# Mutating a minibinder against the flavodoxin WrbA

The binder covers a patch of multimeric flavodoxin WrbA, from Bacillota, made up of a helix face, the neighboring strand and nearby loops. It is a 71-residue minibinder that meets this surface with two helices and their adjoining loops.

Target sequence: MKKILVVVCCGNLNGNTDKLANSFIEGLLETGHEVKKVFLGNKDIKGCKGCGACQLNHHICAIRDDMQDLYPLVNECDTIVIASPLYFWSISAIAKSFIDRLYALSTNDKYPRKNSILLMTAGDNQDWTFDHSLSYYHILTEALGWNDLGSYLAGGCKGESGNHSIDEKNLGEVYNFGKKII

Starting binder: GDRFFSRSDREALRRVRRIARYKDPRVAARILEFFYEEDRSGQYGVGLRDPRAQRILERLYLRARRRAARA

In silico complex, binder last:
């Protein structure tokens, strides 16, 4: 049994990324994992400024924003799920801000060990659509010493601000992926 | 019956009604409990906004929990 933090890194409640994450959570819960979900789209999370204050103050970031409430959740979980839309061939800006702020948890370039999972949505659906984001994710997990448990990348979601774009096939597949997390 | 809710709430209700029909009521109860508790706490579980839609989720969860207790 794992303690899983699912971080939804988009601006739209019940948008495609949120729908994908919820189906993954159904699978996790069916298997019996402990799950907490955080939606970043309604939070004020500034990017890391590189000030170094956290390294001089017991690993506490000096920036007083909504990230402060997330540090306990990150510390408590053994598994972190980054669920992000593909924005300009990368993870979302809010996802990147969240990740940058994890620097506060580091000591001498070492980070707390986690399992990690990537979930992504994109309007685009080419063989290379997720290549850059997936490469970034693999470099990130290697650098942080995180154990990559896999990813699910849902291309072909409508790229417009439409009301329906993620396919039921994607929701079914990611649900099955969630069931397979051991 | 959900024509009076927003599109977002109707989509979320469709998800919770499907979960309520899971064959194993213990699984249904566990998943519905998660979404019910997350929505109540403002952690945006399934994202229901309308209090009447939230009551539907609550009723489905309590029914699933009762069925799970009998299993």
């Amino acid at each position: 049994m794992k303690k899983i933090l699912v971080v939804v890194c988009c601006g739209n409640l019940n948008g495609n990324t949120d729908k994908l994450a919820n189906s993954f959570i159904e699978g996790l819960l069916e298997t019996g994992h402990e799950v907490k979900k955080v939606f970043l789209g309604n939070k004020d999370i500034k990017g890391c400024k590189g000030c170094g204050a956290c390294q001089l103050n017991h690993h506490i970031c000096a920036i007083r924003d909504d990230m402060q409430d997330l540090y306990p959740l990150v510390n408590e979980c053994d598994t972190i799920v980054i669920a992000s839309p593909l924005y300009f061939w990368s993870i979302s800006a809010i996802a990147k801000s969240f990740i940058d702020r994890l620097y506060a948890l580091s000591t001498n370039d070492k980070y707390p060990r986690k399992n990690s999972i990537l979930l992504m949505t994109a309007g685009d659906n080419q063989d290379w659509t997720f290549d850059h984001s997936l490469s970034y994710y693999h470099i990130l997990t290697e650098a942080l010493g995180w154990n990559d448990l896999g990813s699910y990348l849902a291309g072909g979601c409508k790229g417009e601000s439409g009301n329906h774009s993620i396919d039921e096939k994607n929701l079914g597949e990611v649900y099955n992926f969630g069931k397979k997390i051991i | 019956g959900d024509r009076f809710f927003s599109r977002s709430d109707r989509e979320a209700l469709r998800r919770v009604r499907r979960i309520a029909r899971y064959k194993d009521p213990r699984v249904a109860a566990r998943i519905l409990e998660f979404f019910y508790e997350e929505d109540r706490s403002g952690q945006y579980g399934v994202g229901l906004r309308d209090p009447r839609a939230q009551r539907i989720l609550e009723r489905l969860y309590l029914r699933a929990r009762r069925r799970a207790a009998r299993a």

The target helix presents K19, N22, I25, E26, L29 and E30, and the strand presents V35 to F39. All structures and binding effects here are computed, not measured.

## Round 1: R7Q, I31F, Y44V

Predicted binding after R7Q, I31F and Y44V is greatly reduced. Binder I31 originally rests on target E26 and L29, Y44 on target L13, F39 and N42, and R7 on target N163. The variant has no reliable pose, leaving the cause unclear.

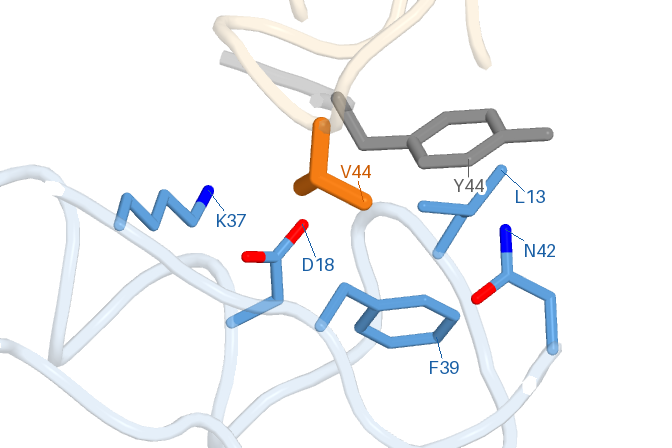
Y44V overlaid on the earlier pose near target L13, F39 and N42, with the old side chain gray, the new one orange and target residues blue. In every panel, a dashed line is a polar contact in that particular model; a bond that most other predictions lack is treated as absent in the text.

## Round 2: E38Q

Against the starting design, E38Q wins on predicted affinity. The glutamate only grazes the target strand, whereas glutamine hydrogen-bonds to the backbone of target K37, plausibly because its amide can donate a hydrogen bond. E38Q is kept.

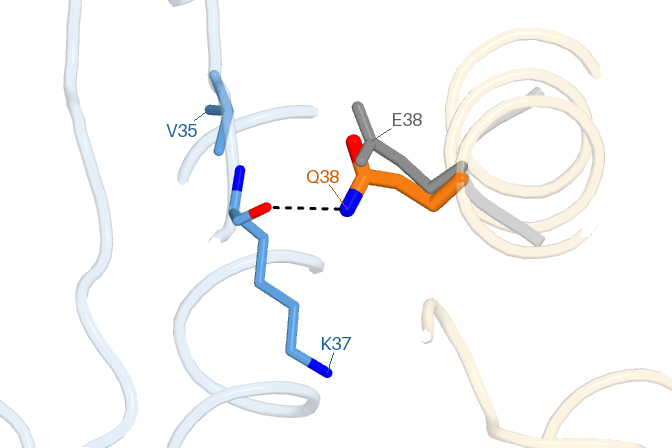
E38Q beside target V35 and K37.

## Round 3: E11M, R30F, F34Y

The E11M, R30F, F34Y variant is predicted to be strongly affinity-lowering. It cannot be placed confidently. Methionine cannot preserve binder E11's salt bridge to target K19, and the other mutations alter side chains lying against target L29; any could contribute.

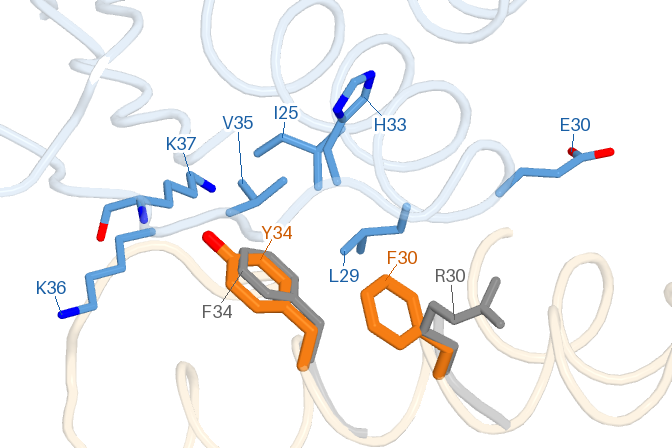
F34Y and R30F overlaid on the earlier pose near target I25, L29 and V35.

## Round 4: R7K, V46A

With R7K and V46A, the binder is expected to rank below the best design so far. Lysine gains a hydrogen bond to target N163 and binder position 46 stays marginal, while binder R30 loses its packing against target L29. These small shifts do not clearly explain the decline.

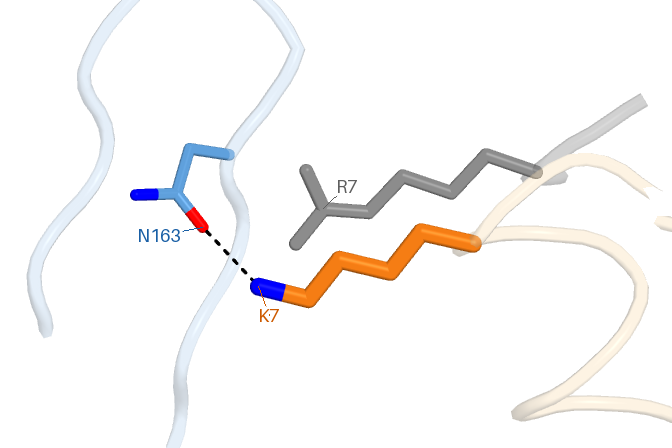
R7K beside target N163.

## Round 5: Y44M

Modelled binding after Y44M is essentially unchanged. Methionine gives up target N42 but retains the packing against target L13 and F39 and the backbone hydrogen bond to target K37. The aromatic ring appears dispensable.

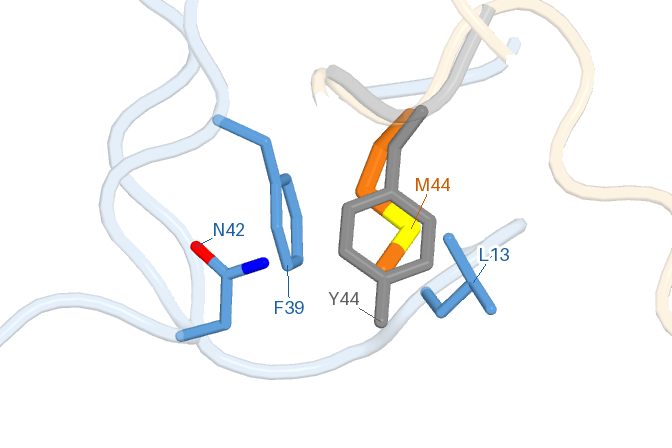
Y44M with target L13, F39 and N42.

## Round 6: R7H, R15E, R18K

Against the best design so far, the R7H, R15E, R18K variant loses heavily on predicted affinity. Binder R15 and R18 both form salt bridges with target E26. The new glutamate puts a like charge beside that acid, the lysine finds no stable partner, and the histidine only brushes target G162. Trading attraction for repulsion probably contributes.

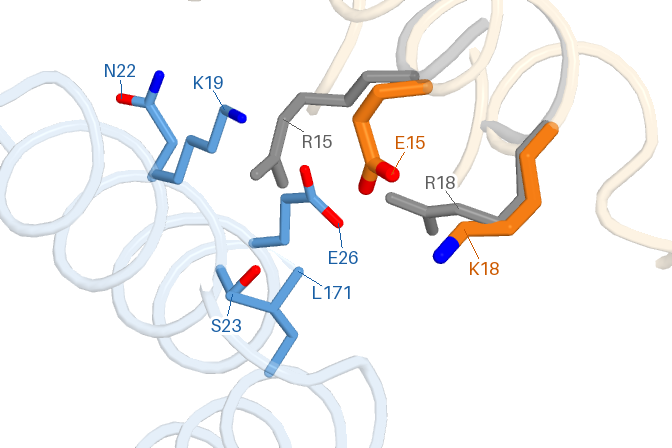
R15E and R18K near target K19, S23 and E26.

## Round 7: R15M, R18A, F34Q

The R15M, R18A, F34Q variant is computed to be sharply affinity-lowering. No dependable pose emerges. Both arginines that pair with target E26 are gone, as is the ring covering target I25, L29 and V35, and their effects cannot be separated.

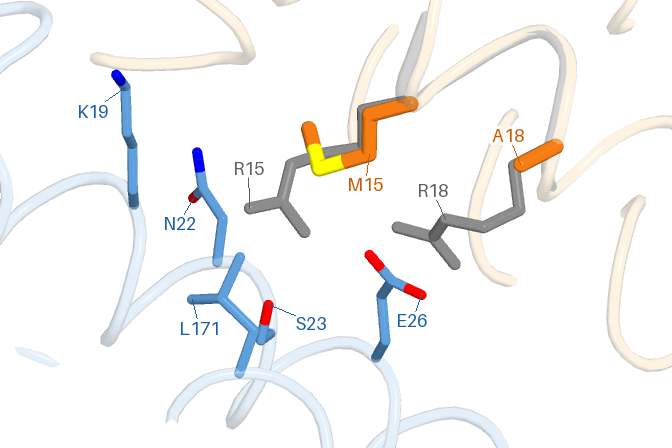
R15M and R18A overlaid on the earlier pose near target N22 and E26.

## Round 8: Q43E, Y44G, V46A

With Q43E, Y44G and V46A, the binder is predicted to rank alongside the best design so far. Binder E43 gains hydrogen bonds to the target strand and a salt bridge to target K43. Glycine sheds the tyrosine's packing, alanine remains peripheral, and binder E11 loses its salt bridge to target K19. Gains and losses may cancel.

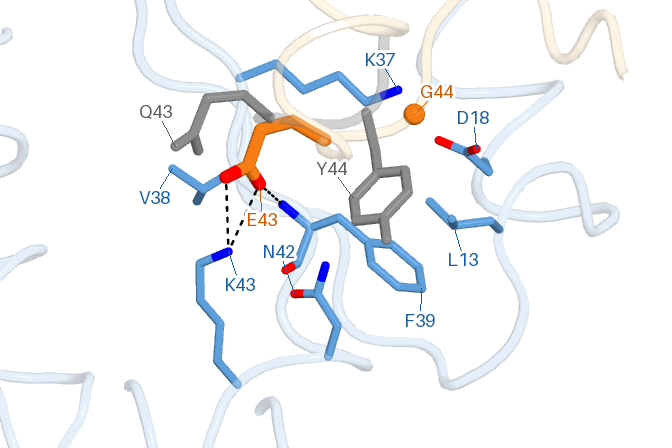
Y44G and Q43E near target L13, K37, F39 and K43.

## Round 9: R30L, F34I, Q43V

Predicted binding after R30L, F34I and Q43V falls steeply. The pose is uncertain. Leucine cannot reproduce binder R30's hydrogen bond to the backbone of target L29, and isoleucine may fit the nearby hydrophobic patch less well than a ring. Binder Q43 has little contact to lose.

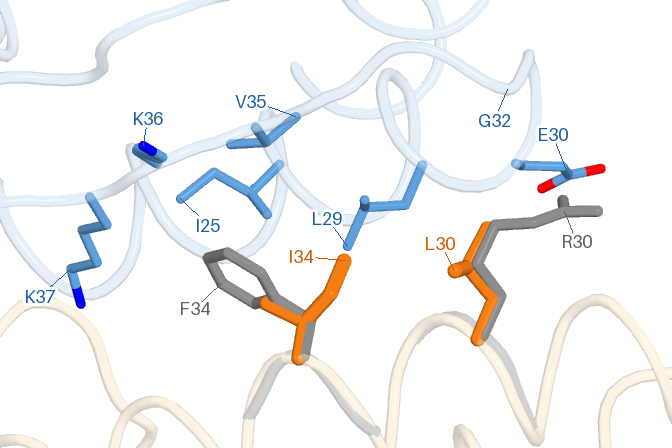
F34I and R30L overlaid on the earlier pose near target I25, L29 and V35.

## Round 10: I19Q, I31Y, Y44N

The I19Q, I31Y, Y44N variant loses by a wide margin on computed affinity. It has no convincing placement. Both isoleucines lie against the target helix in the starting design, so added polarity or bulk there may hurt, though Y44N could also contribute.

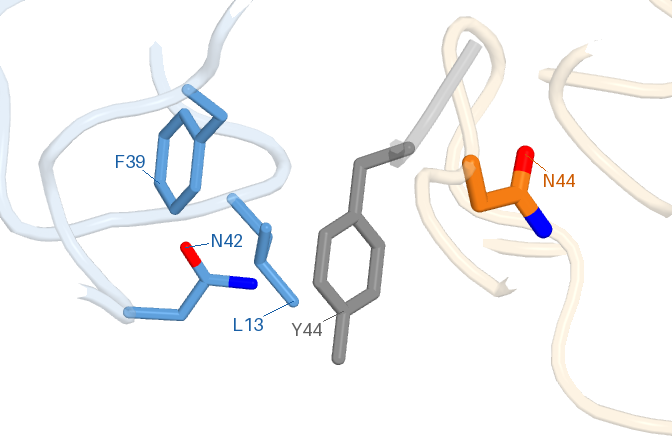
Y44N overlaid on the earlier pose near target L13, F39 and N42.

## Round 11: S8L, R15E, Y44T

The S8L, R15E, Y44T variant is modelled as strongly affinity-lowering. Binder position 8 loses its hydrogen bond to target N14, and position 15 releases target K19, N22, S23 and E26. Threonine still meets target L13 and F39 and adds hydrogen bonds, so the other two mutations seem likelier causes.

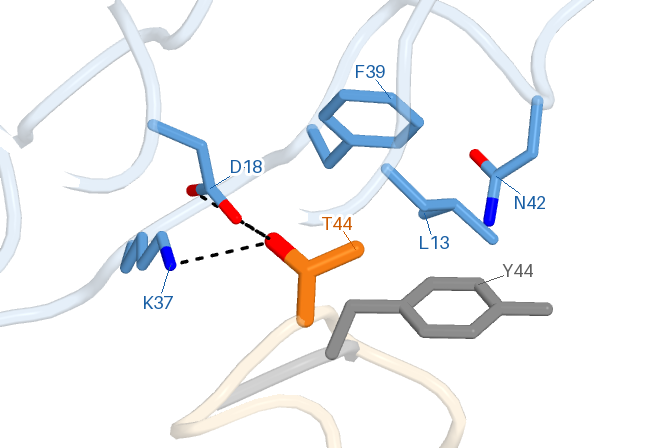
Y44T among target L13, D18, K37 and F39.

## Round 12: F35Y

With F35Y, expected binding is about level with the best design so far. The added hydroxyl lets the residue hydrogen-bond to target E26, but binder R18 loses its salt bridge to that acid. One interaction apparently replaces another.

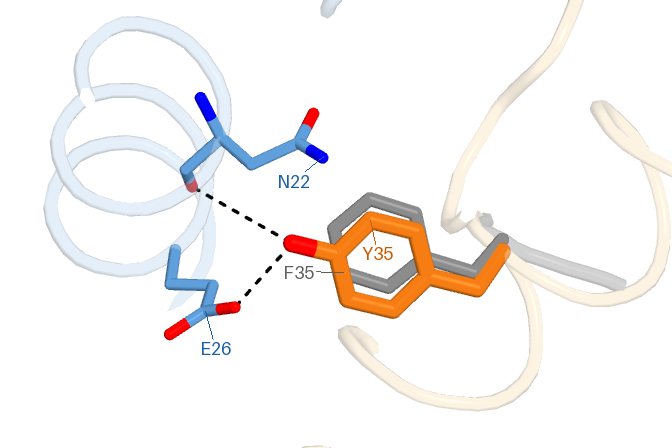
F35Y beside target N22 and E26.

## Round 13: R15F, Q43E

Predicted binding after R15F and Q43E is improved. Phenylalanine gives up the arginine's polar bonds and lies against target N22 and E26, so binder position 15 need not be positive. Binder E43 turns a glancing contact into packing on target V38, a hydrogen bond to the target F39 backbone and a salt bridge with target K43. Neither mutation is tested alone, and both carry forward.

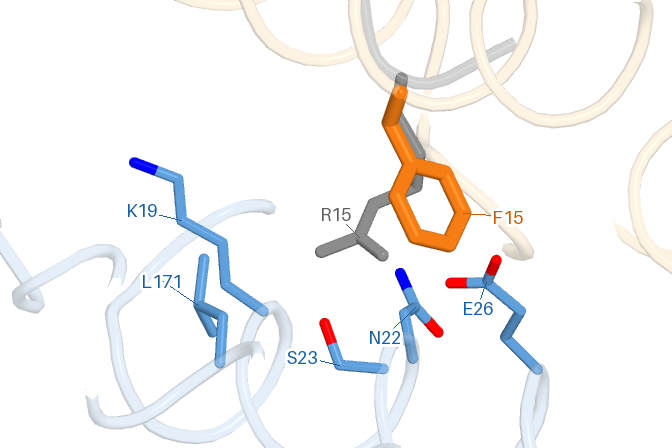
R15F near target K19, N22 and E26.

## Round 14: I31L, G45W, R49Y

Against the best design so far, the I31L, G45W, R49Y variant loses badly on modelled affinity. Its pose is unreliable. Binder G45 makes backbone hydrogen bonds to target N22 and K37, a close approach that may leave no room for tryptophan. Reshaping binder I31 against target L29 and E30 could also matter, while binder R49 is peripheral.

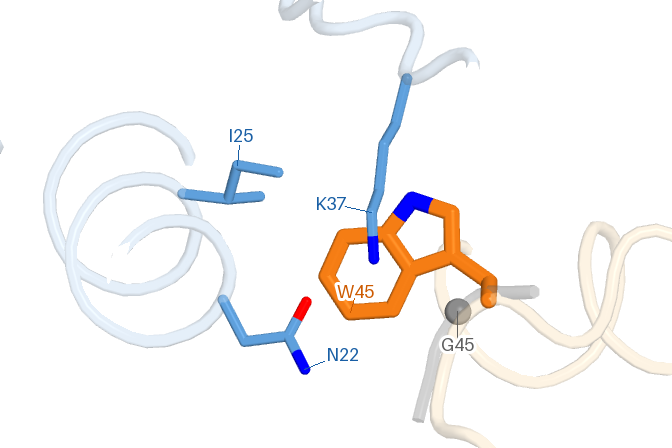
G45W with target N22, I25 and K37.

## Round 15: Y22K, F34H, R49Q

The Y22K, F34H, R49Q variant is predicted to be affinity-enhancing. Lysine replaces the tyrosine's hydrogen bonds to target E26 and E30 with salt bridges. Histidine keeps a ring against target I25, L29 and V35 and adds a hydrogen bond to the V35 backbone. Binder position 49 still only skims target L13, making the first two mutations the likelier contributors. All three are kept.

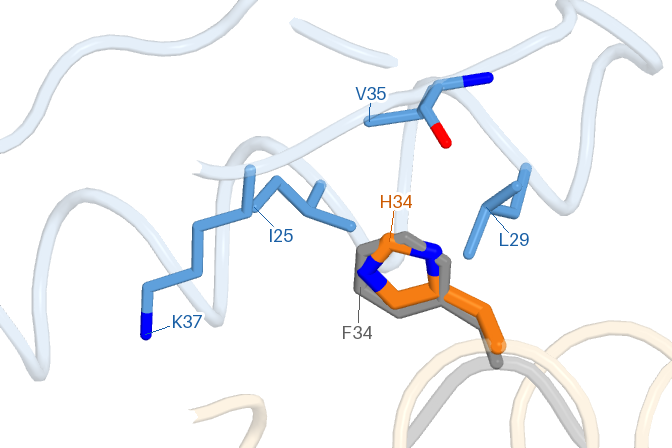
F34H beside target I25, L29 and V35.

## Round 16: S41E, V46A

With S41E and V46A, the binder is computed to rank below the best design so far. Glutamate gains a salt bridge to target K36, but binder position 46 loses its backbone hydrogen bond to target N14, and binder H34 its bond to target V35. The losses seem to outweigh the gains.

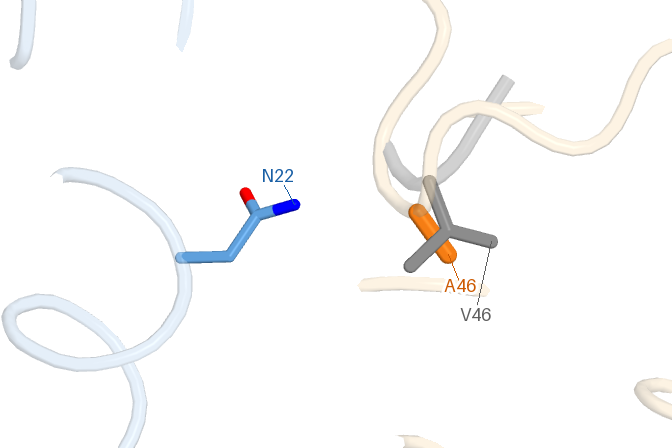
V46A near target N22.

## Round 17: R7K, F35Y

Expected binding after R7K and F35Y is greatly reduced. Binder position 7 shifts from target N163 to G162. Tyrosine hydrogen-bonds to target N22 but loses the phenylalanine's packing against target I25. F35Y alone is neutral in an earlier background, and these contacts do not fully explain so large a drop.

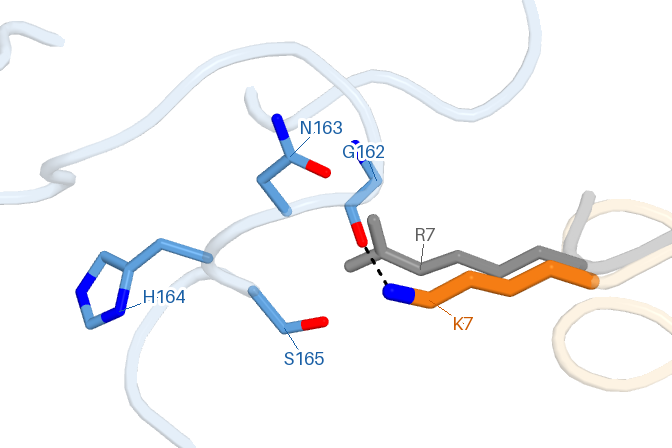
R7K near target G162 and N163.

## The combined design: R15F, Y22K, F34H, E38Q, Q43E, R49Q

The overall best design comes from round 15. It is predicted to bind far better than the start, with a confidently modelled interface.

Final sequence: GDRFFSRSDREALRFVRRIARKKDPRVAARILEHFYEQDRSGEYGVGLQDPRAQRILERLYLRARRRAARA

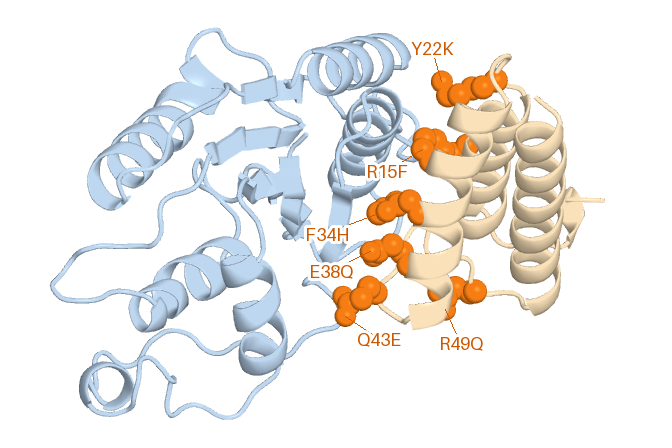
The final complex, with the target pale blue, the binder pale orange and the mutated side chains as orange spheres.

## What this target wants

The predictions favor positive side chains at binder positions 18 and 22, facing the acidic patch of target E26 and E30, and acids at binder positions 11 and 43, facing target K19 and K43.

Packing against the target helix comes from binder F15, V27, I31 and F35. Binder position 34 suits a ring over target I25, L29 and V35. Histidine there and glutamine at binder position 38 also hydrogen-bond to the strand's backbone. The favored design retains binder R7, S8, R30, G45 and V46 with their hydrogen bonds, while position 44 accepts tyrosine or methionine.

The predictions argue against an acid at binder position 15, bulk at 45, and stripping the polar side chains from 8, 11, 18 or 30. Replacing binder I31, or putting tyrosine, glutamine or isoleucine at 34, also accompanies large predicted losses. All these cautions are inferred from combined mutations.